# Mutating a nanobody against a bacterial plasmid stabilization protein

Target, a bacterial plasmid stabilization protein: MGKYKIEFSKPAVKDYMKLPKDYKVLVDLALLKLSEGLPVDIKPLRGEKDIYRLRVGRYRILFLIIEDTLVITKIGPRGDVYK

Starting nanobody, numbered sequentially rather than by an antibody scheme: QVQLVESGGGLAKPGGSLRLSCVATGTFSRIHPMGWYRQAPGKDRELVAEINSVGVTNYADSVKGRFTISRDDAKNAVYLQMSDLKSEDTAVYYCNIIDSDVDDGRVTNPAYWGQGTRVTVSS

The predicted pose of the binder on its target:
């Protein structure tokens, strides 16, 4: 597995900025691990072919893989992120 | 034990451009957001721009569309490209790094600051 670039959609940037300070650090670490092919808690999103979710504590990060880029589309608590 | 050295400040005319550079040395974690702040005479230090380790940027409204922050992790550097400079951009510009660490689920965020580089924009 090669190294991925990370991009955020504008809505995902807004979601990221709302995270508690400590969770920004934990999310950054999980995203860097994901981009390097290291073990992280990901699954395909149920009912969606091309969307994945990364779990970080009580938060979920939705992303797509497009060529060599992870595109972060949404971040939120478990109950909110799938809406 | 992180040291920051800013450079690239100086005198510019309105509408001009400057590029600030900040190089970090020492030992720090893989999660280390970097940013630029500025302080004009008689005012509080304010955020100009910041960039985290995964490339998310944030800008003060007063500089959006005119300034661009970027980072080069191979050089441990952060840059501020300033364009369309205005007299209100006159200030001492400081870079910072937040050396975030995660140990057994605990997060710490110590911040380190450079000594500053002066930018003067005069008509």
């Amino acid at each position: 597995m090669g190294k991925y670039k990370i991009e955020f959609s504008k809505p995902a940037v807004k979601d990221y900025m709302k995270l508690p300070k400590d969770y920004k650090v934990l999310v950054d670490l999980a995203l860097l691990k994901l981009s390097e092919g290291l073990p992280v808690d990901i699954k395909p999103l149920r009912g969606e072919k091309d969307i994945y979710r990364l779990r970080v504590g009580r938060y979920r990060i939705l992303f797509l893989i497009i060529e060599d880029t992870l595109v972060i589309t949404k971040i939120g608590p478990r109950g909110d992120v799938y809406k | 034990q992180v040291q920051l050295v800013e450079s690239g400040g100086g005198l510019a005319k309105p509408g001009g451009s400057l590029r600030l550079s900040c190089v970090a040395t020492g030992t720090f974690s893989r999660i280390h957001p970097m940013g630029w702040y500025r302080q004009a005479p008689g005012k509080d230090r304010e955020l100009v721009a910041e960039i985290n380790s995964v490339g998310v940027t944030n800008y003060a409204d007063s500089v959006k569309g005119r300034f661009t922050i970027s980072r080069d992790d191979a050089k441990n550097a952060v840059y501020l490209q300033m364009s369309d400079l205005k007299s209100e951009d006159t200030a001492v510009y400081y870079c910072n790094i937040i050396d975030s660490d995660v140990d057994d689920g605990r997060v710490t965020n110590p911040a380190y600051w450079g000594q500053g580089t002066r930018v003067t924009v005069s008509s």

Every structure and outcome here is a computed prediction, not a laboratory measurement.

## Trial 1: Asn52Ser

Problem: In the binder's CDR2, Asn52 hydrogen-bonds to target Tyr16 and Asp28. Would you expect Asn52Ser to help engagement?

Solution: Yes, it is predicted to help, and it becomes the working design. Ser52 only grazes those residues, so a small side chain may matter more here than the hydrogen bonds.

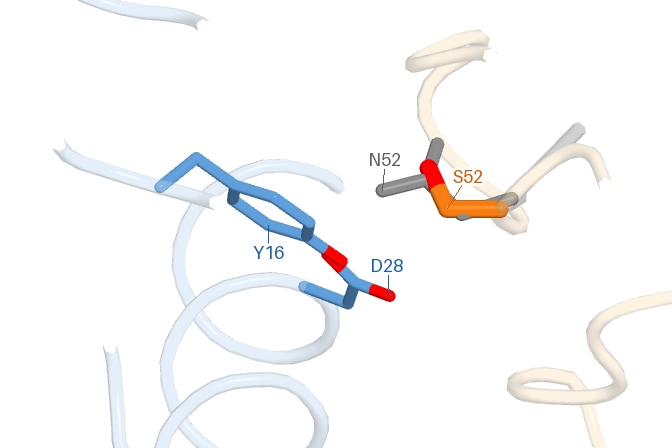
Asn52Ser beside target Tyr16 and Asp28, with the old side chain gray, the new one orange and target residues blue. Each close-up shows one of several predicted models, with close polar atoms joined by dashes; the discussion ignores those that don't recur across predictions.

## Trial 2: Asp101Arg

Problem: Binder Asp101, in CDR3, makes no lasting target contact. Does Asp101Arg leave affinity intact?

Solution: No, predicted affinity actually increases, and the mutation is kept. Arg101 makes no lasting contact either, so contacts do not explain the gain.

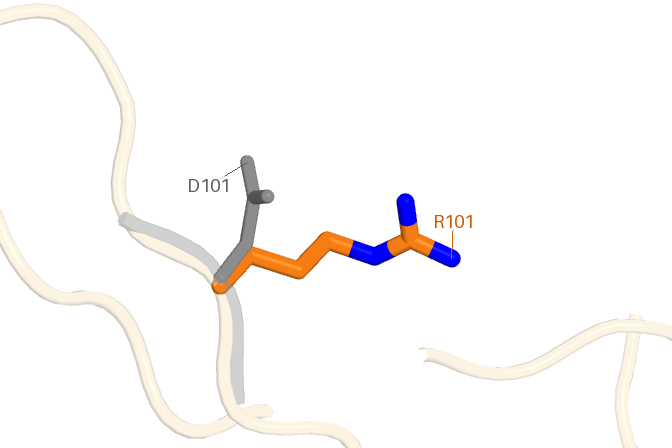
Asp101Arg, with no target residue near enough to draw.

## Trial 3: Ser52Ala/Ser53Ala/Asn58Gln/Ser100Thr

Problem: Binder Ser52 now rests against target Tyr16, Ser53 grazes Asp28 and Leu32, Asn58 meets Met17, and Ser100 meets Val25. What verdict would you give these mutations?

Solution: Very unfavourable; predicted binding falls sharply. Gln58 and Thr100 keep their partners, but Ala52 only brushes the target, and binder Val102 leaves target Leu26. Modest changes may add up, though none is isolated.

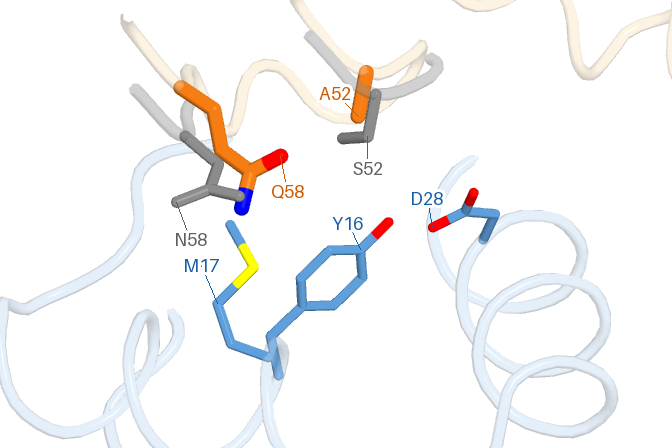
Ser52Ala and Asn58Gln with target Tyr16, Met17 and Asp28.

## Trial 4: Ser52Asn

Problem: Binder Ser52 lies against target Tyr16. How would you characterise the impact of Ser52Asn on the bound state?

Solution: The modelled bound state is destabilised. Asn52 regains its hydrogen bonds to target Tyr16 and Asp28, while binder Arg30 leaves target Leu29. As in trial 1, the smaller serine seems to fit better.

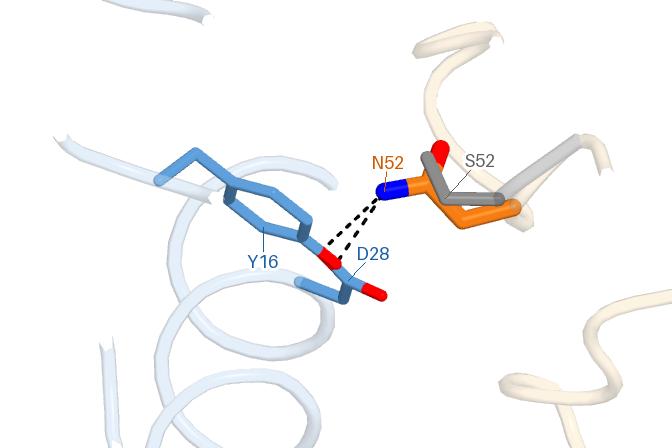
Ser52Asn with target Tyr16 and Asp28.

## Trial 5: Arg30Asn/Ser52Phe/Ser100Gly/Asn109Leu

Problem: Binder Arg30, in CDR1, touches target Leu29 and forms a salt bridge with Glu36. Binder Ser52, Ser100 and Asn109 meet target Tyr16, Val25 and Lys21, respectively. Is this variant better, worse or tied?

Solution: Far worse in prediction, with no reliable binding arrangement. Crowding by Phe52 is plausible, but the other mutations could also be responsible.

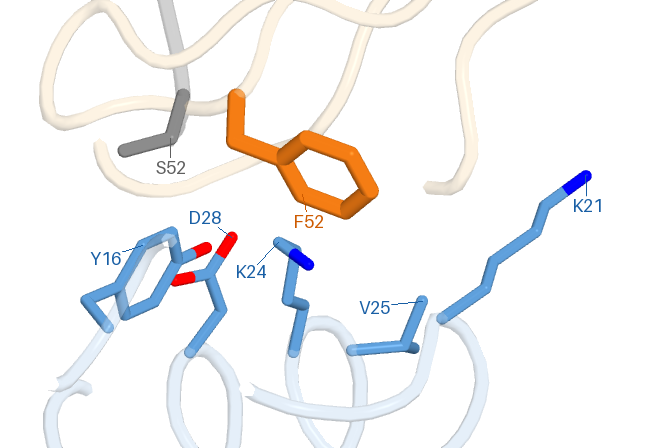
Ser52Phe with target Tyr16, Lys21, Lys24, Val25 and Asp28.

## Trial 6: Val107Asn

Problem: Binder Val107, in CDR3, sits against target Asp22, Val25 and Leu26. Should Val107Asn help engagement?

Solution: No, it is expected to hinder engagement. Asn107 holds no lasting contact, and the CDR1 contacts rearrange. A polar amide probably suits this largely hydrophobic helical patch poorly.

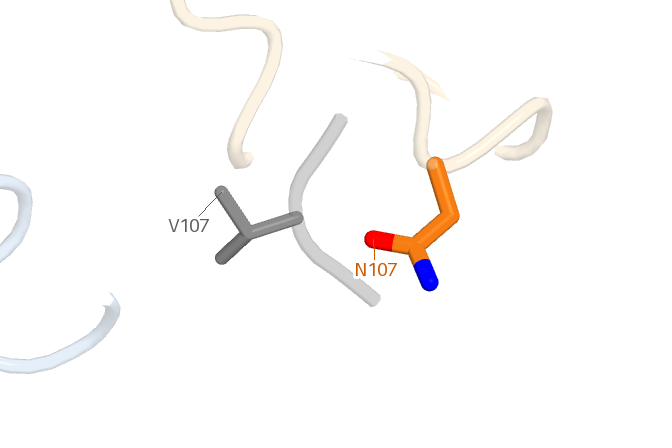
Val107Asn, with the old binder overlaid on the new pose and no target residue near enough to draw.

## Trial 7: Val56Phe

Problem: Binder Val56, in CDR2, nestles against target Phe8 and Tyr16. Does Val56Phe preserve affinity?

Solution: No, predicted affinity drops steeply. Phe56 keeps both partners and adds target Val13, so more contact is not necessarily better. The ring may be too bulky to sit comfortably.

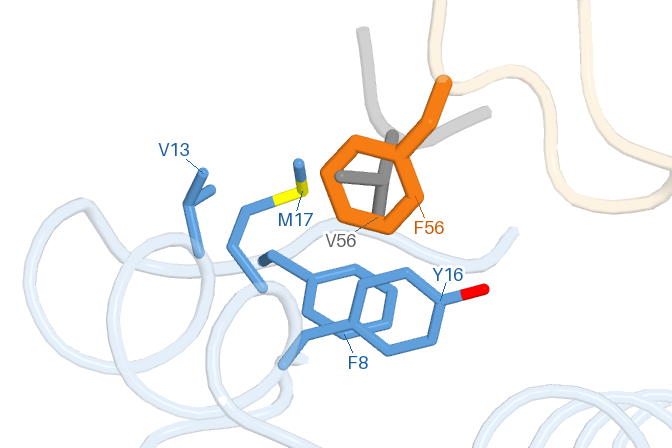
Val56Phe with target Phe8, Val13, Tyr16 and Met17.

## Trial 8: Arg30Phe/Pro33Ser/Ile98Glu/Pro110Lys

Problem: Binder Arg30 contacts target Leu29 and Glu36, while Pro33, Ile98 and Pro110 have no lasting target partners. What is your verdict on these mutations?

Solution: Favourable; predicted binding goes up, and all four join the working design. Phe30 covers target Val25, Asp28, Leu29 and Leu32, largely displacing binder Ile31, and Glu98 forms a salt bridge with target Lys21. Ser33 and Lys110 stay out of contact. Binder His32 and Val102 gain target Val25 and Leu29, respectively, and Ser53 hydrogen-bonds to Asp28. Hydrophobic coverage and charge pairing may both contribute, but no mutation earns the credit alone.

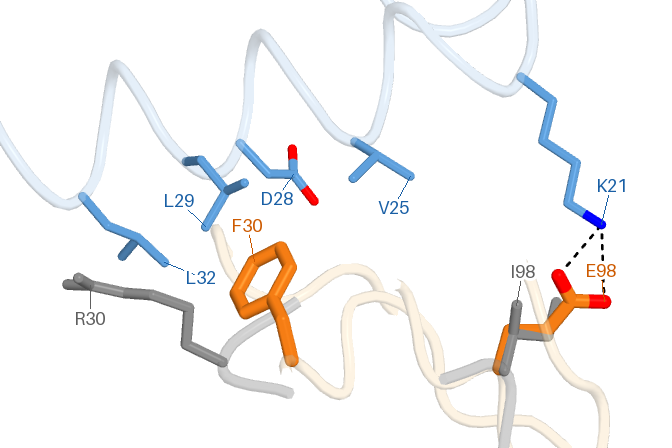
Arg30Phe and Ile98Glu with target Lys21, Val25, Asp28, Leu29 and Leu32, the old binder overlaid on the new pose.

## Trial 9: Ser52Ile/Ser53Val/Glu98Gln/Asn109Glu

Problem: Binder Ser52 meets target Tyr16, Ser53 hydrogen-bonds to Asp28, and Glu98 pairs with Lys21. Binder Asn109 touches Lys21 and hydrogen-bonds to Asp22. How do these mutations affect the bound state?

Solution: The modelled bound state is strongly destabilised. Ile52 keeps target Tyr16, and Glu109 takes over the Lys21 salt bridge as Gln98 disengages. The hydrogen bonds from positions 53 and 109 vanish, and new ones from binder His32 apparently cannot compensate.

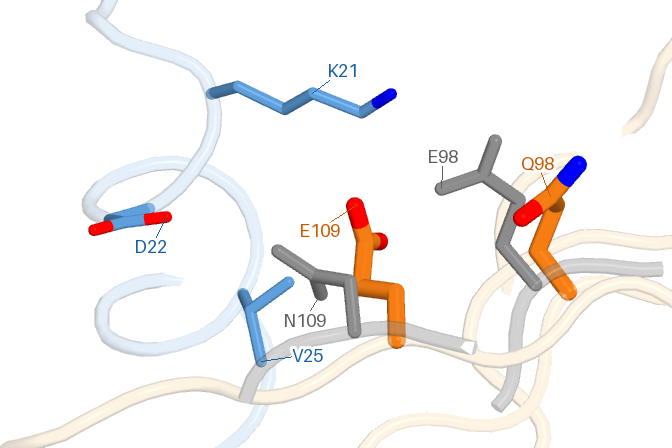
Asn109Glu and Glu98Gln with target Lys21, Asp22 and Val25.

## Trial 10: Ser53His

Problem: Binder Ser53 hydrogen-bonds to target Asp28. Would you tag Ser53His as better, worse or a tie?

Solution: Worse, by prediction. His53 leans on target Leu32 instead, probably a poor trade for a small hydroxyl well placed against a carboxylate.

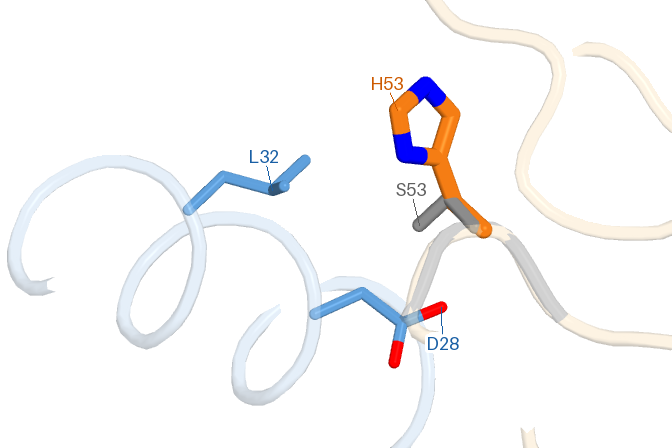
Ser53His with target Asp28 and Leu32.

## Trial 11: Phe30Tyr

Problem: Binder Phe30 lies across target Val25, Asp28, Leu29 and Leu32. Would you expect Phe30Tyr to help engagement?

Solution: No, it should hinder engagement in the model. Tyr30 loses target Asp28, and binder Asn109 no longer rests on Lys21. The added hydroxyl may shift the ring on this mostly nonpolar surface.

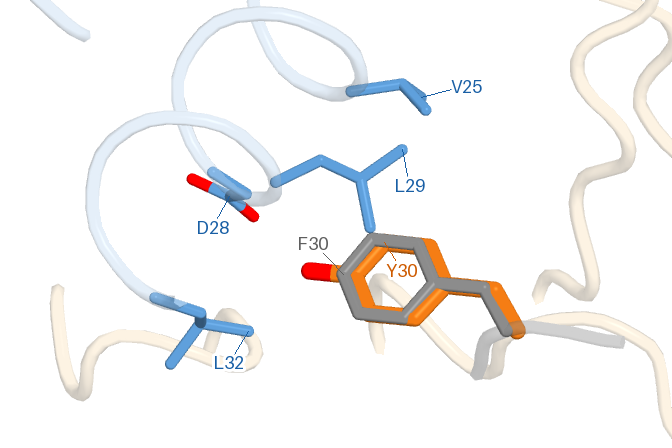
Phe30Tyr with target Val25, Asp28, Leu29 and Leu32.

## Trial 12: Val54Arg

Problem: Binder Val54, in CDR2, sits between target strand residues Ile6 and Phe8 and helix residues Asp28, Leu31 and Leu32. Does Val54Arg leave affinity intact?

Solution: No, predicted affinity plunges, and the binder has no dependable placement. This mostly hydrophobic pocket probably cannot house a long, charged side chain, even with Asp28 nearby.

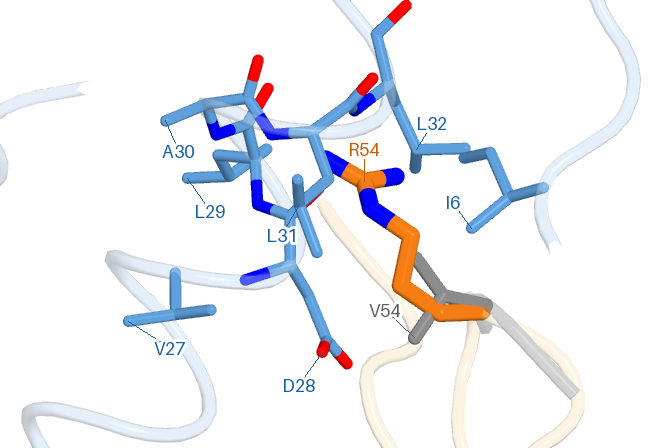
Val54Arg overlaid on the earlier design's pose, with target residues including Ile6, Asp28, Leu31 and Leu32.

## Trial 13: Val56Trp

Problem: Binder Val56 touches target Phe8 and Tyr16. What verdict would you give Val56Trp?

Solution: Very unfavourable; predicted binding goes far down. Trp56 trades those partners for target Val13 and Met17, while binder Ser52, Asn58 and Asn109 lose contacts. As with phenylalanine, excess bulk is the likely cause.

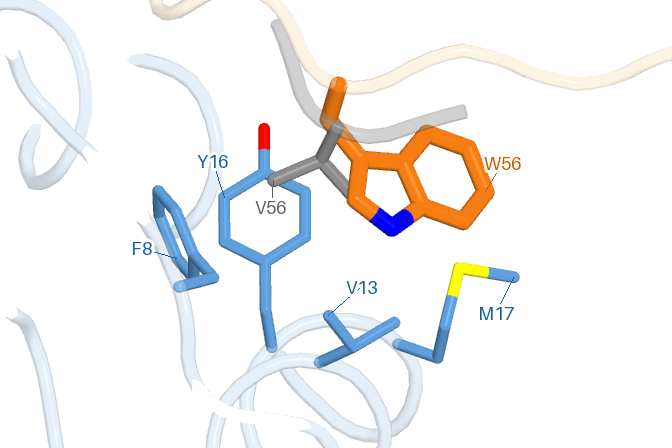
Val56Trp with target Phe8, Val13, Tyr16 and Met17.

## Trial 14: Phe30Leu/Val54Leu/Glu98Tyr/Asn109Asp

Problem: Binder Phe30 covers the target helix from Val25 to Leu32, Val54 fills the pocket by Ile6, Glu98 pairs with Lys21, and Asn109 meets Lys21 and Asp22. What do these mutations do to the bound state?

Solution: They greatly destabilise the predicted complex. Leu30 merely skims target Val25, Leu54 loses Ile6, Tyr98 touches Lys21 without a salt bridge, and Asp109 loses the hydrogen bond to Asp22. Any of these losses could contribute.

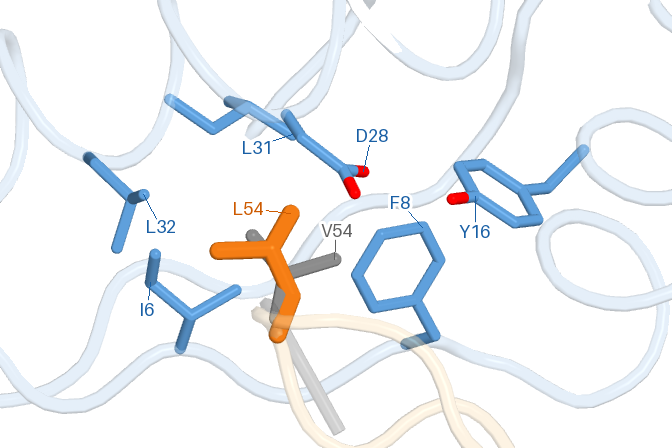
Val54Leu with target Ile6, Phe8, Tyr16, Asp28, Leu31 and Leu32.

## Trial 15: Phe30Leu/Val54His/Ser100Phe/Val107Tyr

Problem: Binder Phe30, Ser100 and Val107 converge on target Val25, while Val54 occupies the pocket by Ile6 and Phe8. Is this variant better, worse or tied?

Solution: Far worse, as computed, and no trustworthy binding geometry emerges. Rings replacing small side chains may overcrowd the interface, though the individual effects cannot be separated.

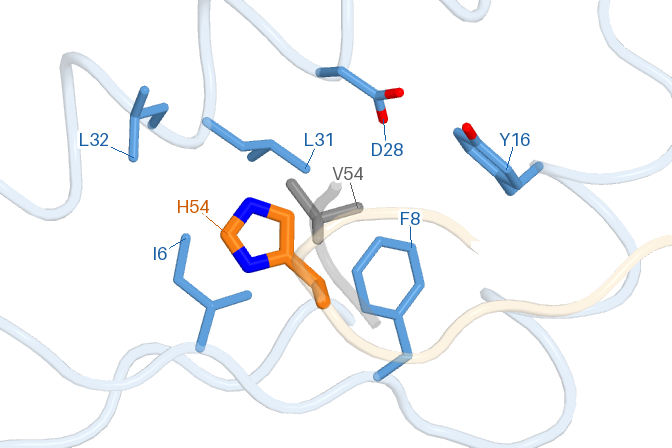
Val54His with target Ile6, Phe8, Tyr16, Asp28, Leu31 and Leu32.

## Trial 16: Phe30Ile/Ser100Ala/Gly105Arg/Val107Met

Problem: Binder Phe30 spans the target helix from Val25 to Leu32, Ser100 meets Val25, Gly105 grazes Leu26, and Val107 touches Asp22, Val25 and Leu26. Should these mutations help engagement?

Solution: No, they are predicted to hinder it severely. Met107 keeps its partners, but Ile30 retains only target Leu29, Ala100 just brushes Val25, and Arg105 is out of contact. Binder Val102 and Asn109 lose contacts too, suggesting a generally looser hold on the helix.

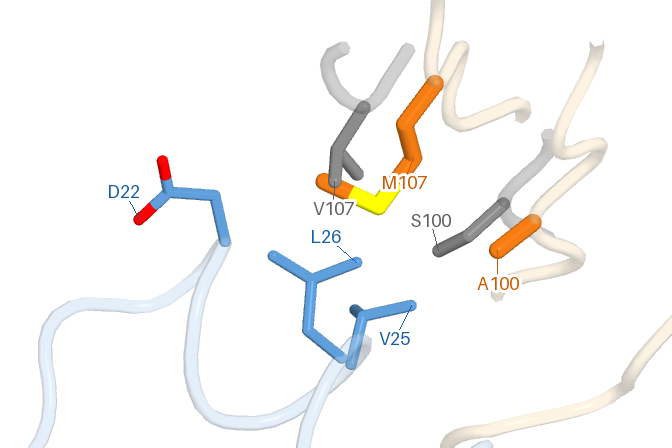
Val107Met and Ser100Ala with target Asp22, Val25 and Leu26.

## Trial 17: His32Asp/Ser52Leu/Ser100Val/Gly105Ala

Problem: Binder His32 and Ser100 touch target Val25, Ser52 meets Tyr16, and Gly105 grazes Leu26. Does affinity stay intact with these mutations?

Solution: No, predicted affinity drops sharply, and the binder shifts. Leu52 and Val100 keep their partners, Ala105 disengages, and Asp32 lands beside target Asp28. Binder Phe30, Ser53 and Val54 each lose an interaction. Repulsion between the aspartates is a plausible contributor, but is not tested alone.

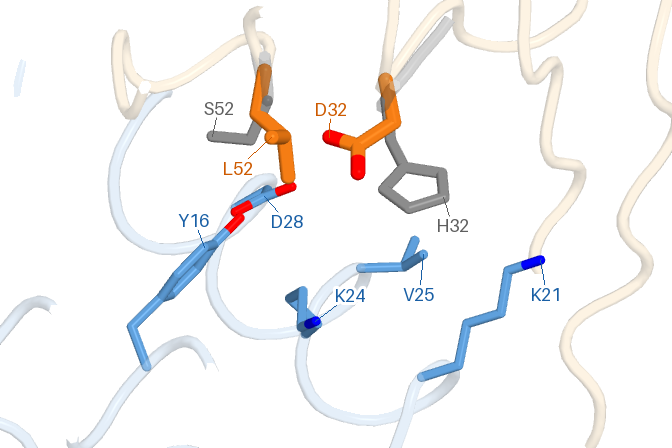
His32Asp and Ser52Leu with target Tyr16, Lys21, Lys24, Val25 and Asp28.

## The final design

The best design is the working design from trial 8, carrying Arg30Phe/Pro33Ser/Asn52Ser/Ile98Glu/Asp101Arg/Pro110Lys. It is predicted to bind far better than the starting nanobody, with a confidently modelled interface.

Final sequence: QVQLVESGGGLAKPGGSLRLSCVATGTFSFIHSMGWYRQAPGKDRELVAEISSVGVTNYADSVKGRFTISRDDAKNAVYLQMSDLKSEDTAVYYCNIEDSRVDDGRVTNKAYWGQGTRVTVSS

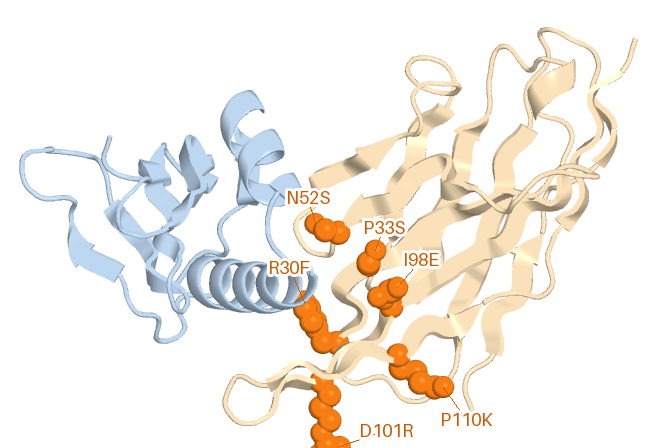
The whole final complex, with the target pale blue, the binder pale orange and side chains that differ from the start as orange spheres.

## What this target wants from a binder

The predictions favour compact hydrophobic side chains in CDR2: binder Val54 in the pocket lined by target Ile6, Phe8, Leu31 and Leu32, and Val56 against Phe8 and Tyr16. Beside them, small serines suit position 52, against target Tyr16, and position 53, hydrogen-bonding to Asp28.

Along the target helix bearing Val25, Leu26, Leu29 and Leu32, they favour nonpolar cover from binder Phe30, Val102 and Val107. At its charged end, the best design pairs binder Glu98 with target Lys21 and Asn109 with Asp22, although neither position is tested alone. Binder Arg101 is preferred to aspartate without any lasting contact.

Single mutations argue against large rings at binder position 56, arginine at 54, histidine at 53, tyrosine in place of Phe30, and asparagine at 52 or 107. Combined mutations suggest, less firmly, avoiding bulk at 52 and 100 and an acidic side chain at 32, near target Asp28.